Interviewer: What does the target offer a binder at this site?

Designer: The target is acyl carrier protein from Bacteria, a small carrier that ferries growing fatty acid chains between enzymes. The covered surface is mostly helical. Its greasy part includes L19, F32, V33, A43, I44, I46, L63 and P64; around it lie polar Q60, S61 and S40, acidic D34 and D39, and a loop at G38.

Interviewer: Here is the target sequence: MPVTQQYIDEIREIVAEALEIEPEEMTETSSFVDDHDGDSLRAIEILARLEKRYGVEIPQSELPKMGNLRAVYDVVAERANWDS
And here is the starting binder, a nanobody: QVQLQESGGGLVQAGGSLRLSCAASGRISSTDVMGWFRQAPGKEREFVATVLLSSGSTVYADFVKGRFTLSRDNAKNMVYLQMNSLKPEDTAVYYCGAGKNYWTANDPSRIDYWGQGTQVTVSS

Predicted complex (target, then binder):
């Protein structure tokens, strides 16, 4: 499995648990708010779990950029310097 | 059920400053975010800045680049936009908006309540 796909799968599990959905319900582009009933509290919880899991700081100001799985991966990868 | 009233717009020369205010009334407990959007003639309403009312966390559009600062006064149900280093391209009607979800706080189509707008005109 490519390293990028491994990270995407890990992030999918974290986000699905916080949204209280099965990981298989989420695609890379499905909207957390529109497709999975995400709200402000779940967004903050997801952010905190990602920070703890990957040892990064992600300001809450980044949350509006993080509306689907692919976008979350992009933010985390940048802040963790993956692929650098 | 939330009423928003903007004030503080006007005419200013490039490089100048303005401070916009937005007063919220009504059932404000039903909103999580408040902020500012703007609309220039012939353009769609665009995100400027939004704050999560519970924590004070703020998100800004990229074009702001530190020139604007959004602040809140929860006791008075007010948000403020301090606009510095104004440019002619900042000319627009500025709208106060309020919504339920910080995750979509930068999306005007997800904002539930709007004020009537206040004109900001920046001359060169």
């Amino acid at each position: 499995m490519p390293v990028t796909q491994q990270y995407i799968d890990e992030i999918r599990e974290i986000v699905a648990e916080a949204l209280e959905i099965e990981p298989e319900e989420m695609t890379e582009t499905s909207s957390f708010v529109d497709d999975h009933d995400g709200d402000s509290l779940r967004a903050i919880e997801i952010l905190a779990r990602l920070e703890k899991r990957y040892g990064v700081e992600i300001p809450q100001s980044e949350l509006p950029k993080m509306g689907n799985l692919r976008a979350v991966y992009d933010v985390v990868a940048e802040r963790a310097n993956w692929d650098s | 059920q939330v009423q928003l009233q903007e004030s503080g717009g006007g005419l200013v020369q490039a490089g100048g400053s303005l401070r916009l205010s937005c007063a919220a009334s009504g059932r404000i407990s039903s909103t999580d975010v408040m902020g500012w959007f703007r609309q220039a003639p012939g353009k769609e309403r665009e995100f400027v800045a939004t704050v999560l009312l519970s924590s004070g966390s703020t998100v800004y559009a990229d074009f702001v680049k530190g020139r604007f600062t959004l602040s809140r006064d929860n006791a008075k149900n007010m948000v403020y936009l301090q606009m510095n280093s104004l440019k002619p391209e900042d000319t627009a009607v500025y709208y106060c908006g309020a919504g339920k979800n910080y995750w979509t706080a930068n999306d005007p189509s997800r904002i539930d309540y709007w004020g009537q707008g206040t004109q900001v005109t920046v001359s060169s």
Both are numbered sequentially along the chain shown. How does the nanobody sit there?

Designer: Mostly through its third loop, CDR3. Binder W103 fills the greasy part, touching target L19, F32, V33, G38, A43 and I46, while binder R110 forms a salt bridge with target D34. CDR1 adds D32, hydrogen-bonded to target S40, and CDR2 lies near target Q60, S61 and P64. The structures and the outcomes discussed here are all computed: effects on binding are estimates from models, and no experiment has tested them.

Interviewer: The first design combines N101Y, Y102E and T104I. In the start, N101 hydrogen-bonds to the backbone of target G38 and rests on D39. Y102 uses its own backbone to hydrogen-bond target S40, with its ring against Q60 and L63. T104 sits on V33. What happens?

Designer: It is far inferior by the score, so the start remains the running best. The model gives no dependable placement, so there are no new contacts to read. One likely factor is the loss of the Y102 ring from target Q60 and L63, but three replacements arrive together and none can be singled out.

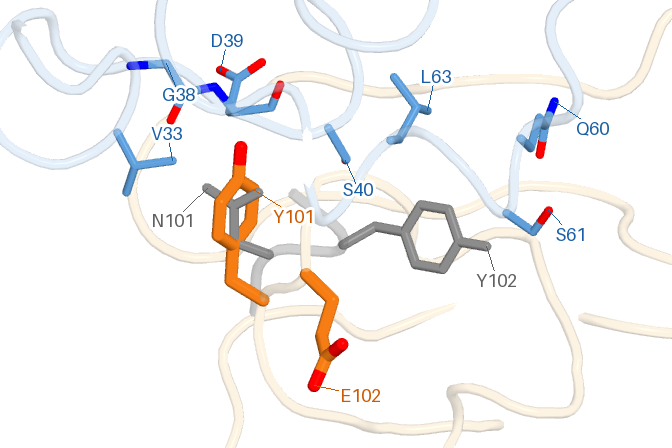
Close-up of N101Y and Y102E near target G38, D39, S40, Q60 and L63, with the old side chains gray, the new ones orange and the target's residues blue. Throughout, dashed lines are the polar contacts of just the one model drawn; the description keeps to bonds found in a majority of the models.

Interviewer: Next come T58Y, Y102N and T104K, again on the start. T58 only grazes target S61; Y102 and T104 have the contacts you just heard. Does this set fare differently?

Designer: By the score this design is far inferior too, and the start stands. Once more the binding pose is unreliable. N102 is neutral but has no aromatic ring to cover target L63, which may contribute. The other two replacements could matter as much.

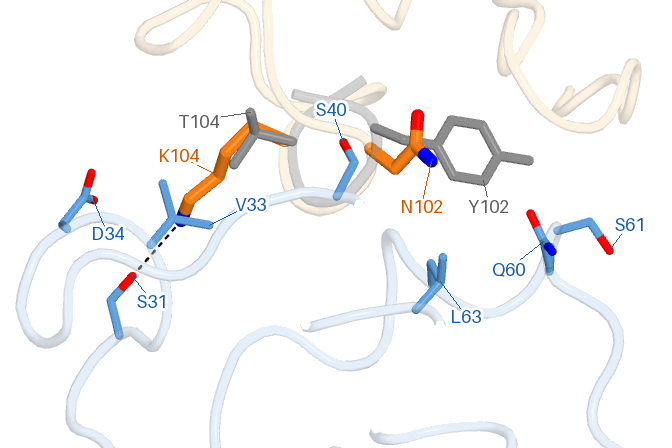
Close-up of Y102N and T104K near target V33, D34, S40, Q60 and L63.

Interviewer: Now V59N with Y102D. V59 lies against target S61 and P64, and Y102 still covers Q60 and L63.

Designer: Far inferior by the score; the start is kept. No trustworthy pose emerges. Both replacements put a polar or charged side chain where a greasier one meets the target, a plausible reason for the drop, though the pair can't be separated.

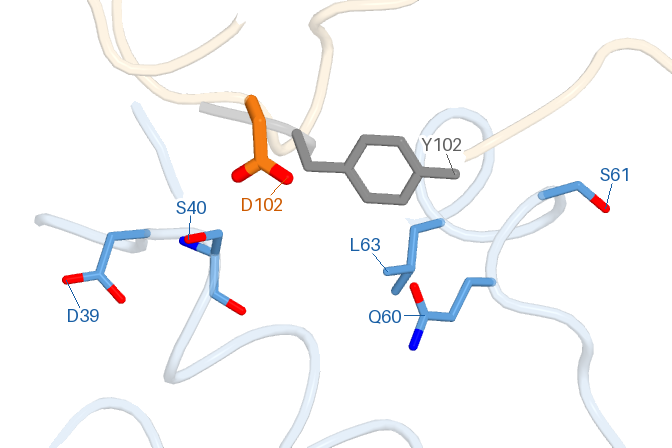
Close-up of Y102D near target D39, S40, Q60, S61 and L63.

Interviewer: The next design changes neighbors in CDR2: S54I and S55Y. S54 has no lasting contact with the target, while S55 hydrogen-bonds to target Q60. Where does that lead?

Designer: To a design that is far superior by the score, and it becomes the running best. Y55 gives up the hydrogen bond to Q60 and lies on target L41 and I44 instead. I54 still has no steady contact. Elsewhere, binder Y102 gains a hydrogen bond to the backbone of target Q60, and W103 reaches D39. A large aromatic ring on greasy L41 and I44 probably helps, but the share owed to I54 is unknown.

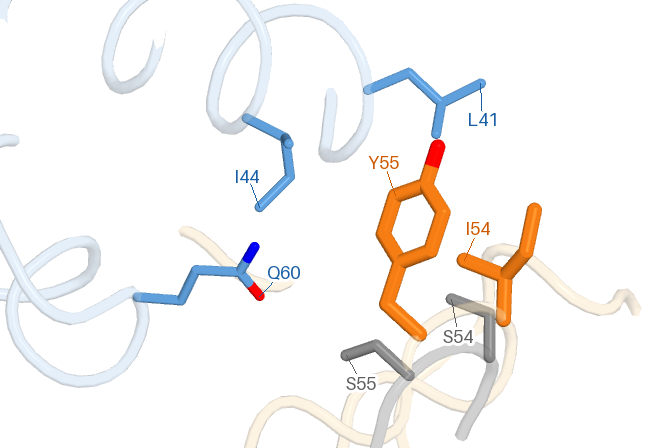
Close-up of S54I and S55Y near target L41, I44 and Q60.

Interviewer: On that running best, take S57K, V59A and R110K. S57 hydrogen-bonds to target Q60 and rests on it, V59 covers S61 and P64, and R110 holds its salt bridge with D34.

Designer: This one is far inferior by the score, and the running best is unchanged. Its pose can't be trusted, so the fate of each contact is unclear. A59 is smaller than valine and would cover less of target P64, which may be part of the loss. The design doesn't show which replacement does the damage.

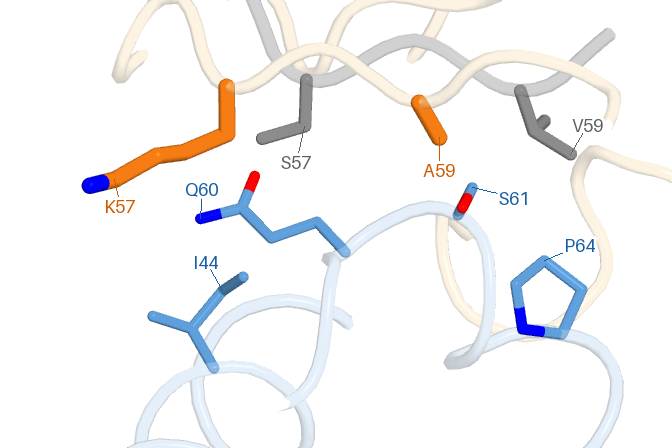
Close-up of S57K and V59A near target I44, Q60, S61 and P64.

Interviewer: Now Y55N and N106D. Y55 lies on target L41 and I44, and N106 makes only slight contact with P64.

Designer: The design is superior by the score and is the new running best. N55 hydrogen-bonds to target Q60, while D106 touches P64 as lightly as N106 did. Binder Y102 loses its hydrogen bond to the Q60 backbone. A polar side chain suits polar Q60, which may offset the lost greasy contact, but N106D shares any credit.

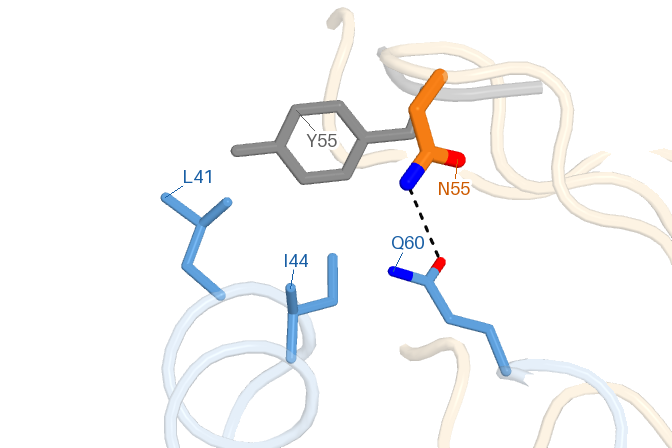
Close-up of Y55N near target L41, I44 and Q60.

Interviewer: Three more: N55S, T58L and R110K. N55 has the hydrogen bond to target Q60, T58 grazes S61, and R110 pairs with D34.

Designer: Again superior by the score, so these changes are carried forward. S55 keeps a hydrogen bond to target Q60, K110 keeps the salt bridge to D34, and L58 still only brushes S61. Around them, binder D32 hydrogen-bonds to S40, L52 settles on Q60 and Y102 reaches I44. In exchange, T31 leaves L41 and S57 loses its contacts with Q60. Lysine has the same positive charge as arginine, which fits the surviving salt bridge. The gain belongs to the set, not to any one member.

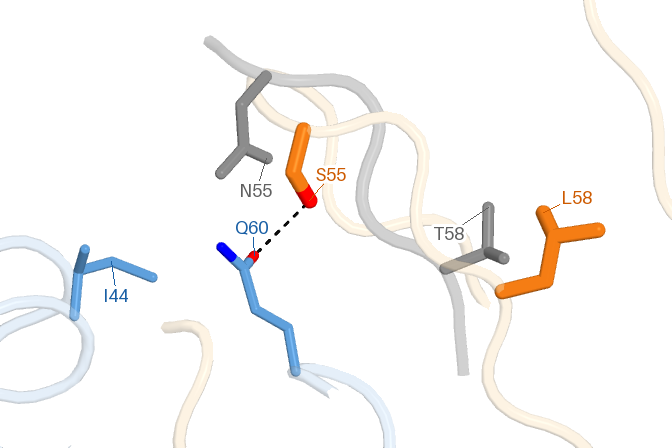
Close-up of N55S and T58L near target I44 and Q60.

Interviewer: What about S55V with T104I? S55 hydrogen-bonds to target Q60, and T104 sits on V33.

Designer: Far inferior by the score, so the running best stays. Here the model does show contacts. V55 touches Q60 but can't hydrogen-bond to it through its side chain, while I104 remains on V33. S57 picks up a hydrogen bond to Q60, yet N101 loses its bond to the G38 backbone and W103 loses L19. The nonpolar valine beside polar Q60 is a likely contributor, though not an isolated one.

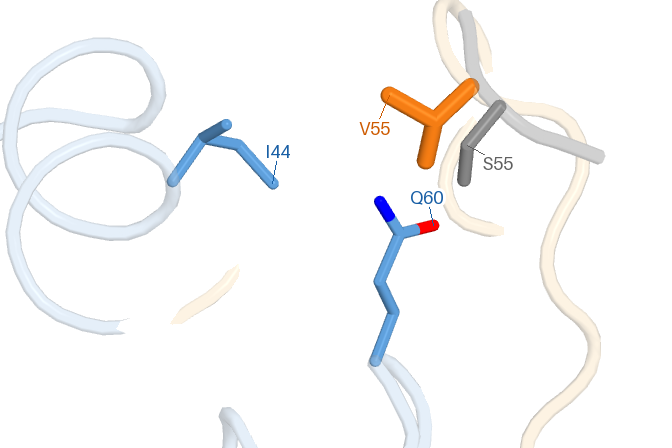
Close-up of S55V near target I44 and Q60.

Interviewer: The next pair is L52P and T104A. L52 lies on target Q60 and T104 on V33.

Designer: By the score it is far inferior, and nothing is carried forward. The pose is too uncertain to interpret. Both new side chains are smaller than the old ones and would probably cover less of the target, but the contacts don't settle the matter.

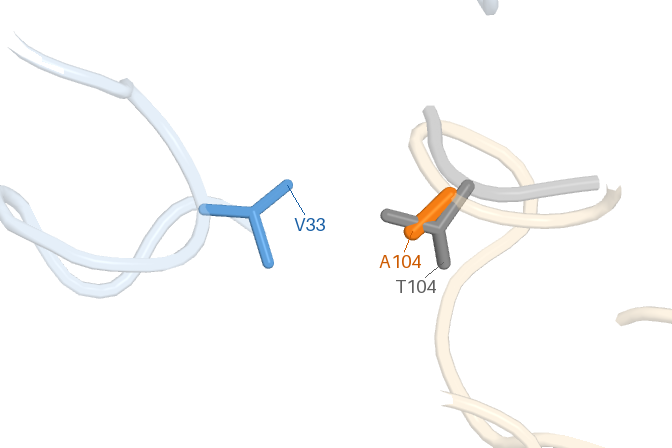
Close-up of T104A near target V33.

Interviewer: Then two larger side chains, V59Y and A105W. V59 touches target S61, and A105 is only just in reach of P64.

Designer: The design is far inferior by the score; the running best holds. No reliable pose comes out. Tyrosine and tryptophan are much bulkier than what they replace, so crowding is a reasonable suspicion, at one position or both.

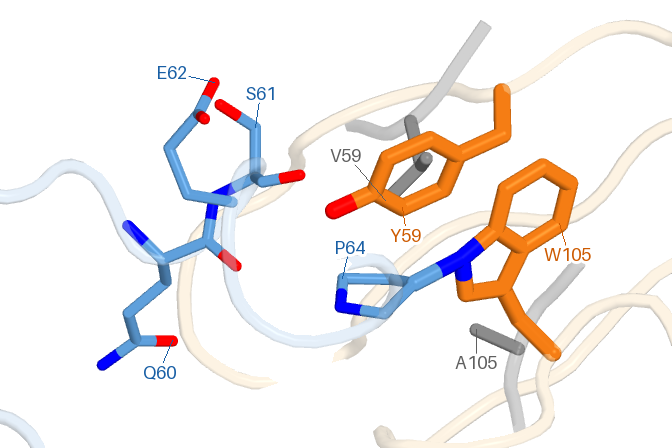
Close-up of V59Y and A105W near target Q60, S61, E62 and P64.

Interviewer: Now D32S, L52Y and D106G. D32 hydrogen-bonds to target S40, L52 lies on Q60, and D106 rests on P64.

Designer: Far inferior by the score, with the running best untouched. The model can't place this binder dependably. Glycine has no side chain to offer target P64, which may cost something, but three changes at once leave the cause open.

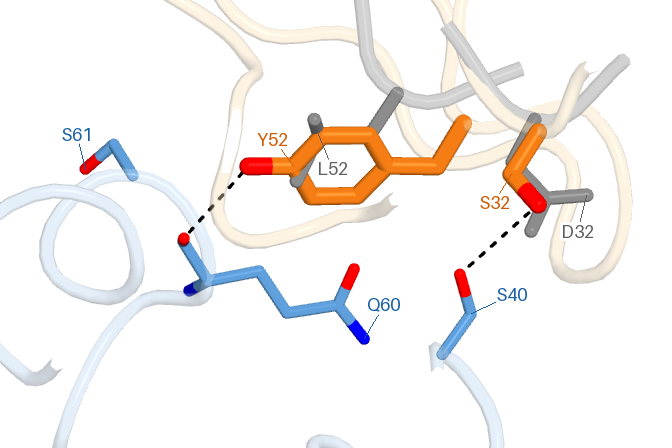
Close-up of D32S and L52Y near target S40, Q60 and S61.

Interviewer: D32S returns, this time with W103S. D32 still bonds to target S40. W103 touches L19, F32, V33, G38, D39, R42, A43, I46 and L63, and hydrogen-bonds to the backbone of M66.

Designer: That design is far inferior by the score and is dropped. Its pose is unreliable. Serine is small and polar, so it can't fill the greasy area that tryptophan covers, very likely a large part of the loss. D32S may add to it.

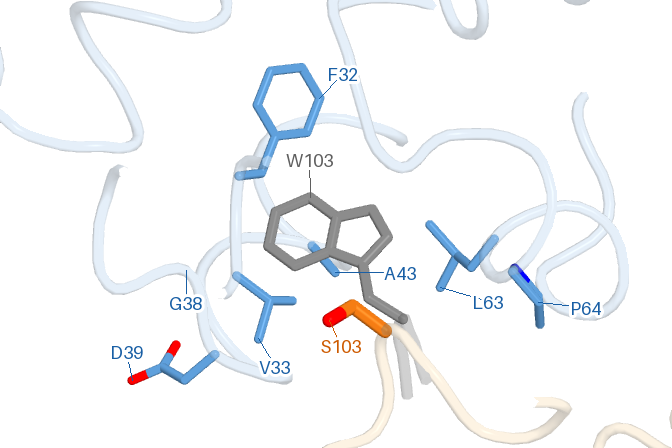
Close-up of W103S, laid onto the earlier design's pose, near target F32, V33, G38, D39, A43 and L63.

Interviewer: Next, Y102H and T104V. Y102 bonds to target S40 through its backbone and touches S40, I44 and L63; T104 is on V33.

Designer: It is inferior by the score, plainly but not drastically, and the running best stays. H102 keeps the backbone hydrogen bond and its touch on S40 but loses I44 and L63. V104 stays on V33. Nearby, I54 meets I44, S57 rests on Q60, and S55 trades its hydrogen bond to Q60 for simple contact. Histidine's smaller, more polar ring probably suits I44 and L63 less well, though T104V may also contribute.

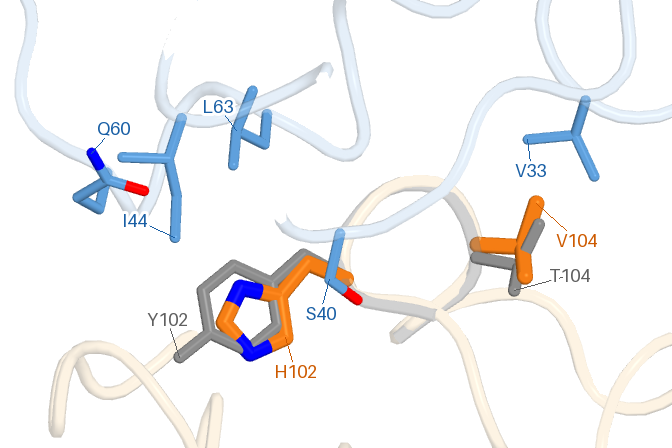
Close-up of Y102H and T104V near target V33, S40, I44, Q60 and L63.

Interviewer: Consider D32P, S55M and K110F. The old residues are D32 on target S40, S55 on Q60, both by hydrogen bonds, and K110 in its salt bridge with D34.

Designer: Far inferior by the score, so all three are discarded. P32 has no steady contact, M55 touches Q60 without a hydrogen bond, and F110 lies on V33 and D34. The backbone of binder K100 gains a hydrogen bond to S40. Phenylalanine has no charge to answer acidic D34, one probable cost among several.

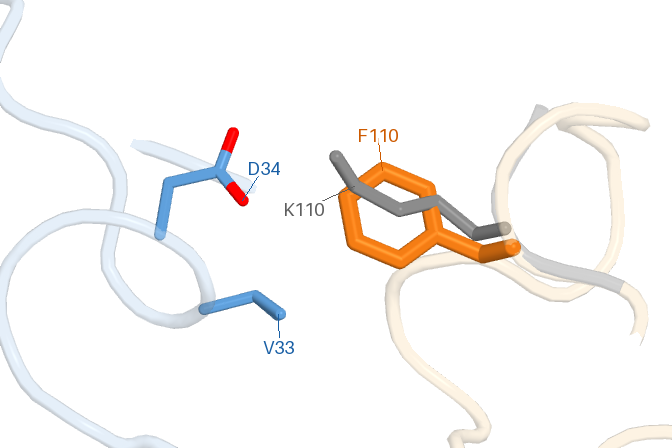
Close-up of K110F near target V33 and D34.

Interviewer: And D32Y with L58H? D32 hydrogen-bonds to target S40, and L58 brushes S61.

Designer: This design is far inferior by the score, leaving the running best in place. Y32 finds no lasting contact, and H58 only brushes S61, as L58 did. The lost hydrogen bond to S40 is the clearest change, so the bulkier, uncharged tyrosine is the likelier culprit, not a proven one.

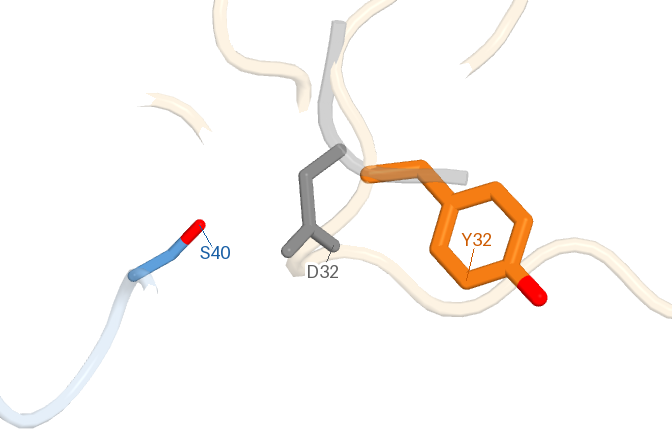
Close-up of D32Y near target S40.

Interviewer: Now a single replacement, L52F. L52 lies on target Q60.

Designer: It is superior by the score and becomes the running best. F52 stays on Q60 and also reaches L63. The larger aromatic side chain probably covers more greasy surface. With nothing else changed, the predicted gain belongs to L52F itself.

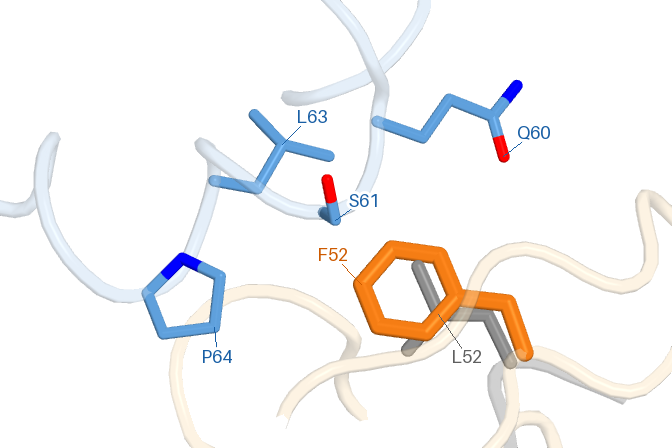
Close-up of L52F near target Q60, S61, L63 and P64.

Interviewer: So which design is the overall best?

Designer: The one with L52F. It is far superior to the start by the score, and differs from it by L52F, S54I, T58L, N106D and R110K; position 55 is serine again. Its sequence: QVQLQESGGGLVQAGGSLRLSCAASGRISSTDVMGWFRQAPGKEREFVATVFLISGSLVYADFVKGRFTLSRDNAKNMVYLQMNSLKPEDTAVYYCGAGKNYWTADDPSKIDYWGQGTQVTVSS

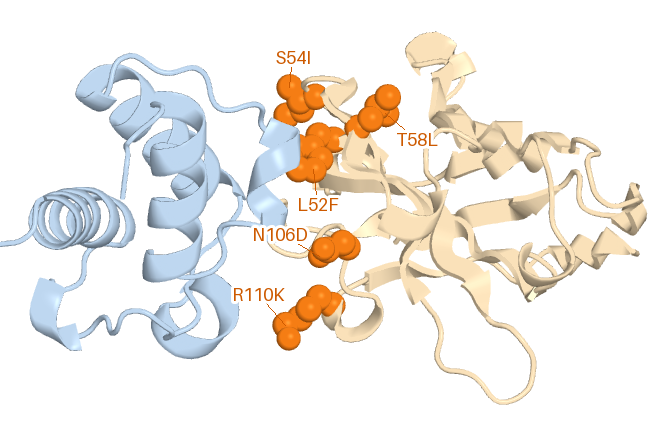
The whole final complex, with the target pale blue, the binder pale orange and the side chains that differ from the start as orange spheres.

Interviewer: What does this target want from a binder?

Designer: The predictions favor a large aromatic anchor, W103, in the greasy area around target F32, V33, A43 and I46. Beside it, they favor tyrosine at 102: glutamate, asparagine, aspartate and histidine all appear in inferior designs, though never alone. F52, the one replacement tested by itself, adds cover over Q60 and L63.

Polar and charged partners matter at the edges. Keep D32 for S40, N101 for the G38 backbone, and a positive charge at 110 for D34. At 55, a small polar residue that hydrogen-bonds to Q60 looks suitable; tyrosine also appears in an improved design, through L41 and I44, while valine and methionine appear in far inferior ones.

Keep V59, since asparagine, alanine and tyrosine there all come with large losses. T104 is also best left alone, although isoleucine and valine still reach V33. Evidence for I54, L58 and D106 is weaker: each arrives in an improved design, but always in company.

Avoid shrinking the aromatic anchor, removing the charge facing D34, or giving up the hydrogen bond to S40. Most of these losses come from combined replacements, so they are cautions to test one at a time.